# Tuning a nanobody against a KTSC domain

Target, a KTSC domain-containing protein from Pseudomonadota: MSKLSAINMQQIESSQIHSIGHDSVSNTLAIRFKSKGEPAALYHYKNVSADEYAAFSGAESIGSHFYRNIKADTDRYPFQRINEKKDDE

Starting nanobody: DVQLVESGGGLVQPGGSLRLSCAASGFTSSIIDMGWFRQAPGKEREFIGAIQVRGGGTYYAVSEKGRFTISRDNSKNTLYLQMNSLRPEDTAVYYCAAASGPGGSPSDEGFDYWGQGTLVTVSS

Predicted structure:
Amino acid sequence: MSKLSAINMQQIESSQIHSIGHDSVSNTLAIRFKSKGEPAALYHYKNVSADEYAAFSGAESIGSHFYRNIKADTDRYPFQRINEKKDDE
Amino acid sequence: DVQLVESGGGLVQPGGSLRLSCAASGFTSSIIDMGWFRQAPGKEREFIGAIQVRGGGTYYAVSEKGRFTISRDNSKNTLYLQMNSLRPEDTAVYYCAAASGPGGSPSDEGFDYWGQGTLVTVSS
Repeated sequence: MSKLSAINMQQIESSQIHSIGHDSVSNTLAIRFKSKGEPAALYHYKNVSADEYAAFSGAESIGSHFYRNIKADTDRYPFQRINEKKDDE
Repeated sequence: DVQLVESGGGLVQPGGSLRLSCAASGFTSSIIDMGWFRQAPGKEREFIGAIQVRGGGTYYAVSEKGRFTISRDNSKNTLYLQMNSLRPEDTAVYYCAAASGPGGSPSDEGFDYWGQGTLVTVSS
């Protein structure tokens, strides 16, 4: 039996981000982006502390906060696209 | 409209290096990110990395970190991809892409404008 370590997600109001979540044990920010208005790819960003997540999730524009503060600081916040689908069995 | 033109592709031996260029023209003031993708035969297009036009911040797919470097000449609206230690698995059509919206994903769905591609073949 495989244990799933999924991060709990909360839907937000954003044109480009569907939902966000955080795991304070692993300091992982989860972002599910939109594609054509629908939930799409899930990404994990590492090294995001609980305080940083609070600033992000409480921002006036979560999408703009992500763009300015997290998206392009990959040395500090390395990211990974999460493969949720199995094309092969 | 925005037009992107890649150049610099060609045949290179394994272990070699290659520098690709992408010239942007048209309504380039709307572009906030520029990036590189590639598509190997029979595979889906994959993200390599991108740069934010303002500030110059870069972000890369984890698998390409260390061998590939993205840079931009601010005065020329030109994006570069420096590829080192090339392997046969790097053989692909390489695409330049640009985004006009700030909060999109680092995937092809987050980029609005695309070049026609330039072929890189890594073979002895």

The target site spans helix residues such as Tyr67, strands carrying Phe33, Tyr43, Phe79 and Arg81, and loops bearing Gln16, Lys71 and Thr74. Below, residues belong to the nanobody unless marked as the target's, and numbering is sequential, not by an antibody scheme. All structures and outcomes come from computation, not measurement.

## Trial 1: Tyr59 to His, Gly103 to Arg, Ser105 to Gly

Tyr59 in CDR2 lies against target Lys71, Ala72, Thr74 and Phe79. In CDR3, Gly103's backbone hydrogen-bonds to target Gln16, and Ser105 meets target Phe33. Does replacing them help?

Prediction: The calculation disfavors the trio. No reliable pose emerges to explain why.

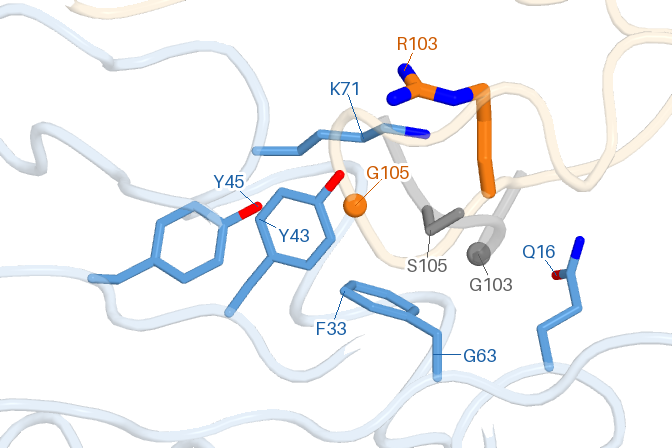
Gly103 to Arg and Ser105 to Gly on the earlier pose near target Gln16 and Phe33 (old side chains gray, new orange, target blue). These views use one predicted model apiece and draw its polar contacts as dashes; only those that persist from model to model count as bonds in the text.

## Trial 2: Ile32 to Pro, Tyr59 to Phe, Gly101 to Thr

Ile32 in CDR1 holds target Tyr67 through packing and a backbone hydrogen bond, Tyr59 touches target Lys71, and Gly101 grazes target Gln16. How do their replacements fare?

Prediction: They are inferior by the score, with an uncertain pose. Proline's backbone constraints or the lost tyrosine hydroxyl could matter.

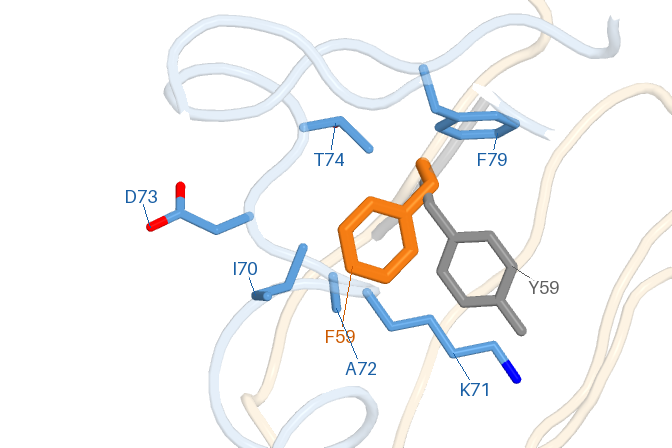
Tyr59 to Phe on the earlier pose, near target Lys71 and Thr74.

## Trial 3: Gln52 to Met, Pro102 to Gly, Pro106 to Asn

Gln52 in CDR2 hydrogen-bonds to target Tyr67's backbone, Pro102 brushes that residue, and Pro106 rests against target Tyr43 and Phe79. What if all three change?

Prediction: The set is predicted to be harmful and cannot be placed reliably. Losing both prolines may loosen CDR3.

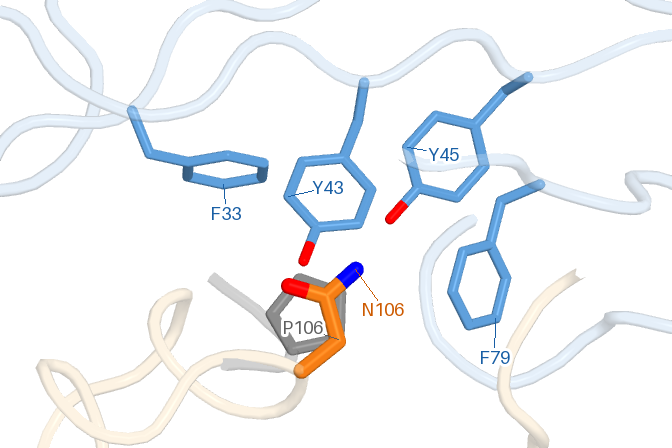
Pro106 to Asn on the earlier pose, near target Tyr43 and Phe79.

## Trial 4: Ile32 to Met, Gln52 to Met, Gly104 to Thr

Ile32 and Gln52 touch target Tyr67, while Gly104's backbone hydrogen-bonds to target Lys71. What do two methionines and a threonine bring?

Prediction: The calculation strongly favors them, making this the best design so far. Both methionines contact target Tyr67, Met52 also reaches target Lys71, and Thr104 adds a hydrogen bond to that lysine. Flexible nonpolar chains plausibly suit the ring and the lysine's hydrocarbon stem, though no mutation can be credited alone.

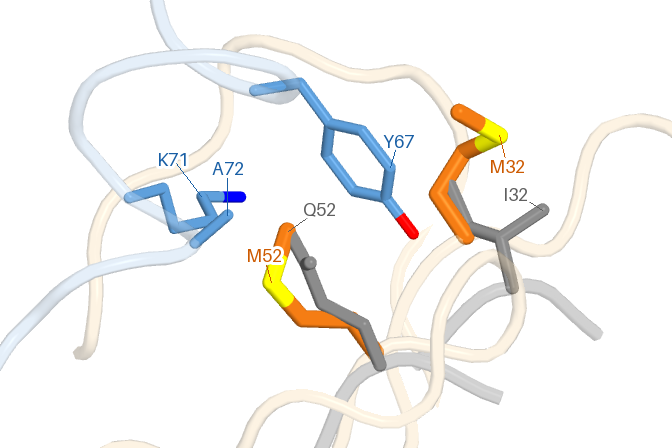
Gln52 to Met and Ile32 to Met beside target Tyr67, Lys71 and Ala72.

## Trial 5: Arg54 to Lys, Pro102 to Arg, Pro106 to Asn

Arg54 in CDR2 makes a backbone hydrogen bond to target Tyr67. Pro102 lies along target Gly63, Ser64 and Tyr67, and Pro106 against target Tyr43 and Phe79. Do these polar replacements fit?

Prediction: They are far inferior by the score, leaving no dependable pose. The proline rings may supply both shape and nonpolar contact.

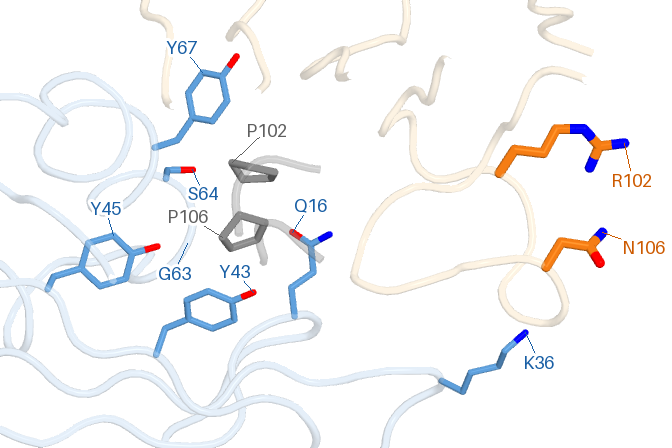
Pro102 to Arg and Pro106 to Asn on the earlier pose, near target Tyr67 and Tyr43.

## Trial 6: Ser105 to Ala, Ser107 to Gly

Ser105 sits against target Phe33 and Tyr43, while Ser107 skims target Tyr43 and Arg81. What follows from removing both hydroxyls?

Prediction: The pair is predicted to be helpful and is kept. Ala105 retains both contacts, Gly107 stays peripheral, and Pro106 now reaches target Phe33. A methyl group may suit this aromatic patch better than serine does.

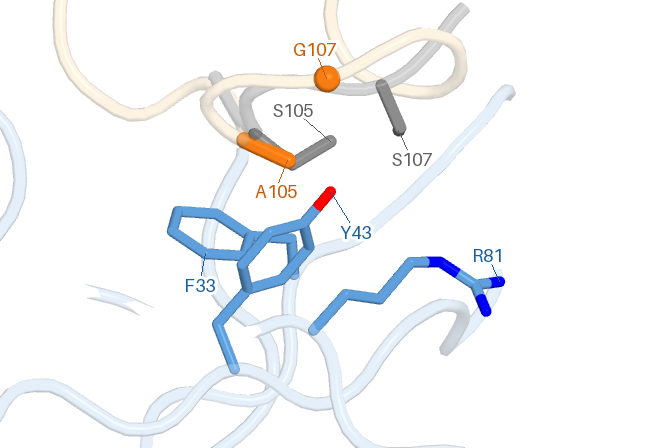
Ser105 to Ala and Ser107 to Gly near target Phe33, Tyr43 and Arg81.

## Trial 7: Ser100 to Arg, Gly103 to Arg

Both CDR3 residues hydrogen-bond to target Gln16 through their backbones. Can arginines do the same job?

Prediction: They are strongly disfavored by the calculation, and the pose is unresolved. Bulk and positive charge near target Lys71 may be responsible.

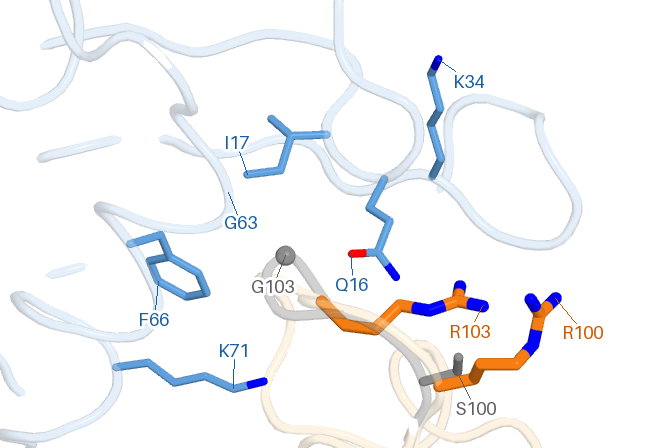
Gly103 to Arg and Ser100 to Arg on the earlier pose, near target Gln16 and Lys71.

## Trial 8: Thr104 to Gly, Ala105 to Gly

Thr104 hydrogen-bonds to target Lys71, and Ala105 contacts target Phe33 and Tyr43. What happens without their side chains?

Prediction: The change is predicted to be very harmful. Gly104 makes only backbone hydrogen bonds, to target Gln16 and Lys71, and Gly105 hardly reaches target Phe33. Lost packing and a floppier loop are likely causes.

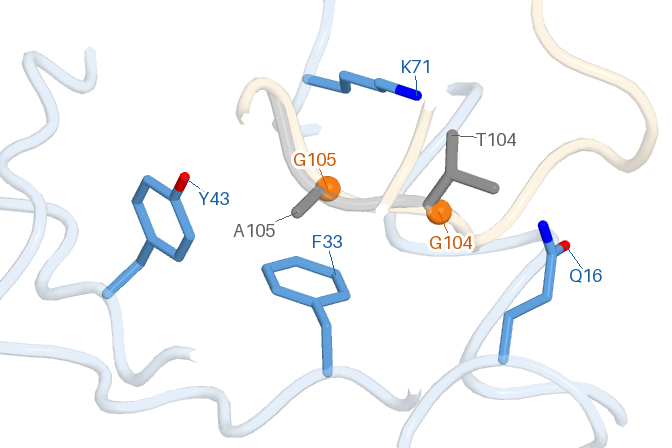
Thr104 to Gly and Ala105 to Gly near target Phe33, Tyr43 and Lys71.

## Trial 9: Arg54 to Leu, Thr104 to Trp, Glu109 to Tyr

Arg54 now grazes target Tyr67, Thr104 bonds to target Lys71, and Glu109 in CDR3 forms a salt bridge with target Arg81. Are more hydrophobic residues useful here?

Prediction: The variant is far inferior by the score, without a trustworthy pose. Tyrosine cannot form that salt bridge, which may contribute.

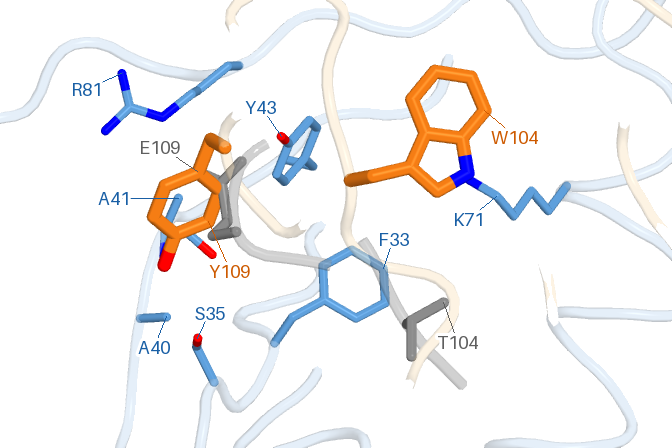
Glu109 to Tyr and Thr104 to Trp near target Tyr43, Lys71 and Arg81.

## Trial 10: Tyr59 to Ser, Gly103 to Leu, Pro106 to Asp

Tyr59 touches target Lys71 and Thr74, Gly103 bonds to target Gln16, and Pro106 meets target Phe33, Tyr43 and Phe79. How does this combination do?

Prediction: The calculation heavily disfavors it and settles on no clear pose. Aspartate's charge probably sits poorly among aromatic rings.

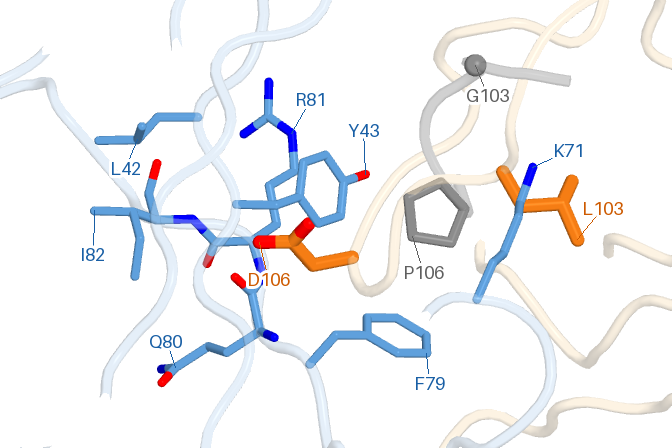
Pro106 to Asp and Gly103 to Leu on the earlier pose, near target Tyr43, Lys71 and Phe79.

## Trial 11: Pro106 to Asn, Glu109 to Phe

Pro106 occupies the target's aromatic patch, and Glu109 engages target Ala41, Tyr43 and Arg81. Can their nonpolar and polar roles be exchanged?

Prediction: The exchange is predicted to be very harmful. The pose is uncertain, but both ring packing and charge pairing are presumably lost.

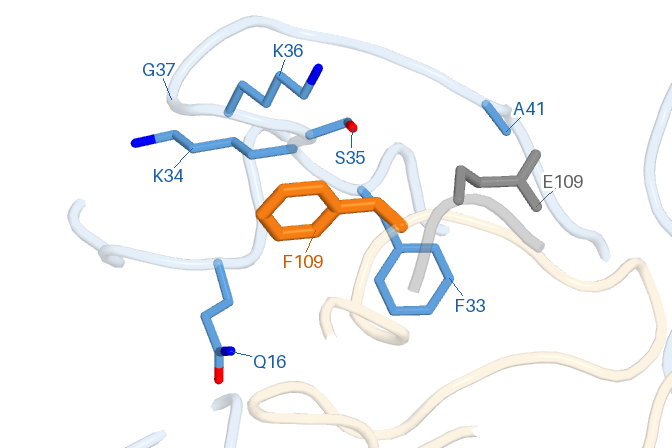
Glu109 to Phe on the earlier pose, near target Phe33, Ser35 and Ala41.

## Trial 12: Gly57 to Ser, Ser100 to Lys, Thr104 to Gly

Gly57 in CDR2 has no steady partner, while Ser100 bonds to target Gln16 and Thr104 to target Lys71. Which way does this set go?

Prediction: It is inferior by the score. Ser57 brushes target Ala72 and both backbone bonds persist, but threonine's additional hydrogen bond disappears, a possible cause.

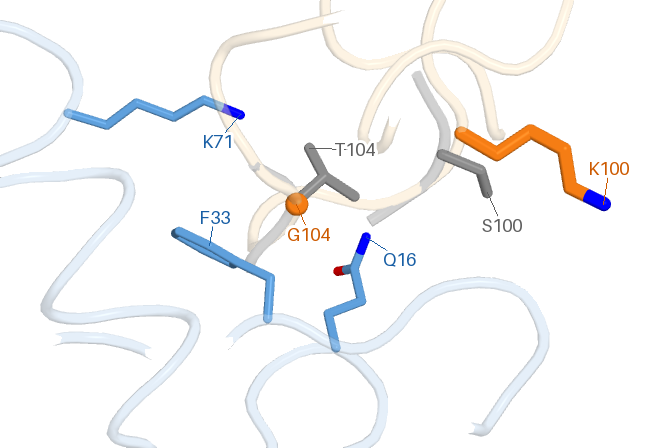
Thr104 to Gly and Ser100 to Lys near target Gln16 and Lys71.

## Trial 13: Ser100 to Asn, Gly101 to Leu, Thr104 to Leu

Ser100 and Gly101 adjoin target Gln16, and Thr104 holds target Lys71. What do larger side chains do?

Prediction: They are strongly disfavored by the calculation, with no reliable placement. Leucine may crowd position 104, and it lacks threonine's hydroxyl.

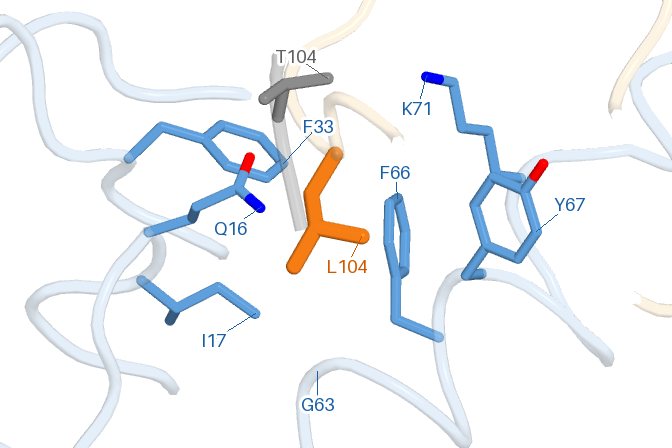
Thr104 to Leu near target Gln16, Phe66 and Lys71.

## Trial 14: Ser100 to Asn, Thr104 to His

Ser100 bonds to target Gln16, and Thr104 to target Lys71. What if both replacements are polar?

Prediction: The pair is far inferior by the score. Asn100 and His104 preserve those hydrogen bonds, so the contacts do not readily explain the drop.

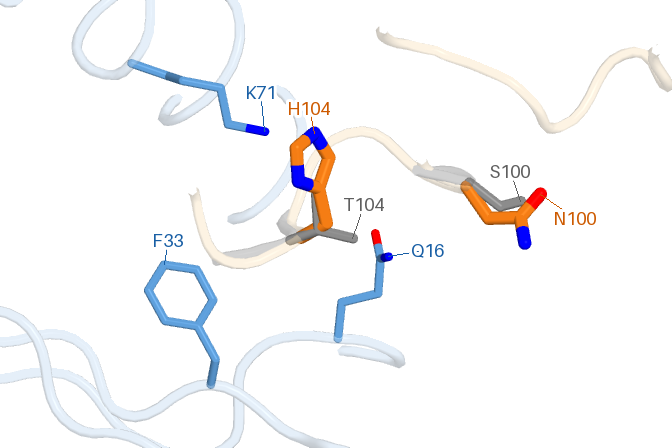
Thr104 to His and Ser100 to Asn near target Gln16 and Lys71.

## Trial 15: Pro102 to Met, Gly103 to Gln, Ala105 to Met

Pro102 lines target Gly63, Ser64 and Tyr67, Gly103 bonds to target Gln16, and Ala105 meets target Phe33 and Tyr43. Do longer chains help?

Prediction: They are predicted to be very harmful. Met102 and Gln103 make backbone bonds to target Gln16 and Lys71, respectively, but Met102 loses target Gly63 and Ser64, and Met105 loses target Tyr43. This turn probably needs compact residues.

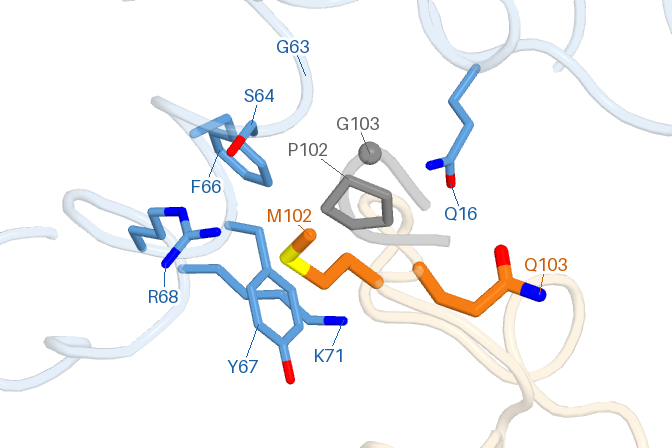
Pro102 to Met and Gly103 to Gln near target Gln16, Tyr67 and Lys71.

## Trial 16: Gly55 to Ser, Ser100 to Lys, Gly101 to Asn

Gly55 in CDR2 makes no lasting contact, Ser100 bonds to target Gln16, and Gly101 grazes it. What comes of changing them?

Prediction: The calculation favors the set, which is carried forward. Asn101 settles against target Gln16, while Ser55 and Lys100 have no steady partners. Some CDR3 contacts lapse, but framework Tyr60 and Val62 gain target Thr74 and Pro78, suggesting a small shift in seating.

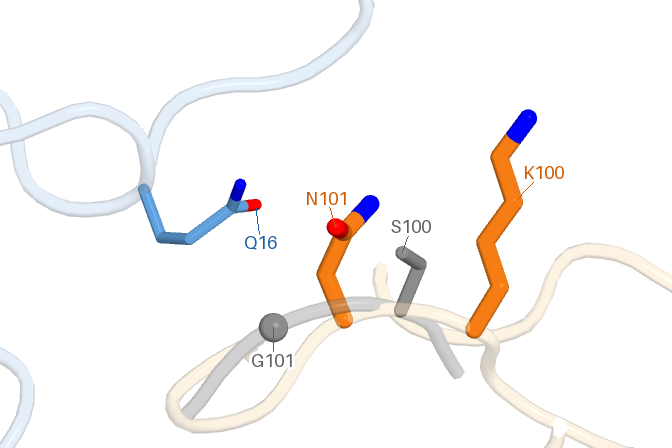
Gly101 to Asn and Ser100 to Lys beside target Gln16.

## Trial 17: Met52 to Gln, Asn101 to Arg, Ala105 to Gly

Met52 touches target Tyr67, Lys71 and Ala72, Asn101 meets target Gln16, and Ala105 contacts target Phe33 and Tyr43. How do these replacements compare?

Prediction: They are inferior by the score. Gln52 and Arg101 add hydrogen bonds to target Tyr67 and Gln16, but Gln52 loses target Lys71 and Gly105 gives up most aromatic contact. The lost packing may outweigh the new bonds.

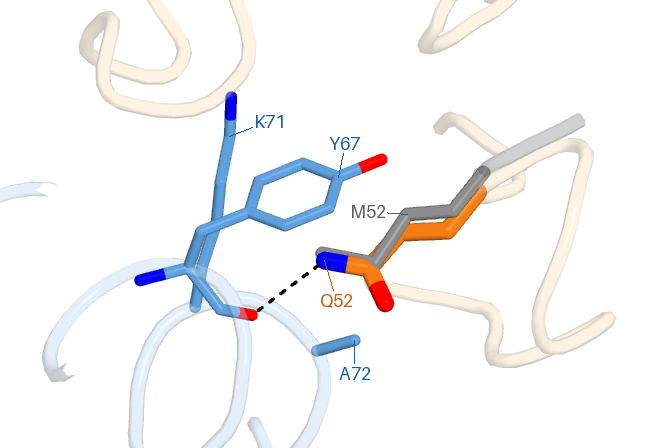
Met52 to Gln beside target Tyr67, Lys71 and Ala72.

## The resulting design

The best design overall combines trials 4, 6 and 16 and is far superior to the start by the score.

Its sequence: DVQLVESGGGLVQPGGSLRLSCAASGFTSSIMDMGWFRQAPGKEREFIGAIMVRSGGTYYAVSEKGRFTISRDNSKNTLYLQMNSLRPEDTAVYYCAAAKNPGTAPGDEGFDYWGQGTLVTVSS

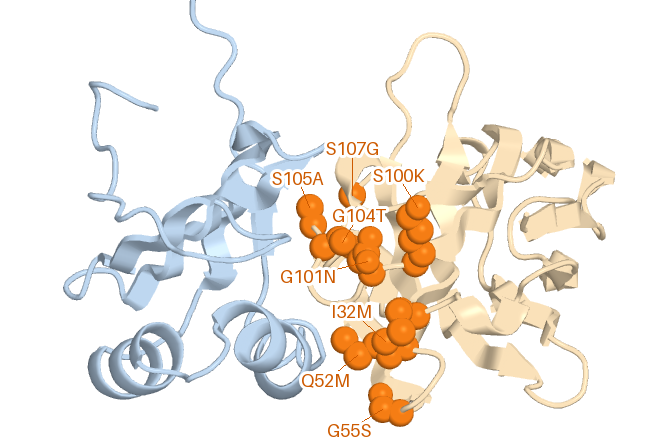
The whole final complex, with the target pale blue, the nanobody pale orange and side chains that differ from the start as orange spheres.

## What this target wants

Because mutations came in groups, preferences at single positions are inferences. The predictions favor nonpolar packing on target Tyr67 from Met32, Met52 and Pro102, with Asp33, Tyr59 and Thr104 offering polar partners to target Lys71. They favor compact Ala105 and Pro106 on the patch formed by target Phe33, Tyr43 and Phe79, and Asn101 against target Gln16. Modelled salt bridges join Glu109 to target Arg81 and Lys65 to target Asp75.

The predictions disfavor sets that enlarge Gly103, replace either CDR3 proline, exchange Thr104 for glycine or something bulky, put glycine or methionine at 105, or trade Glu109's charge for an aromatic ring.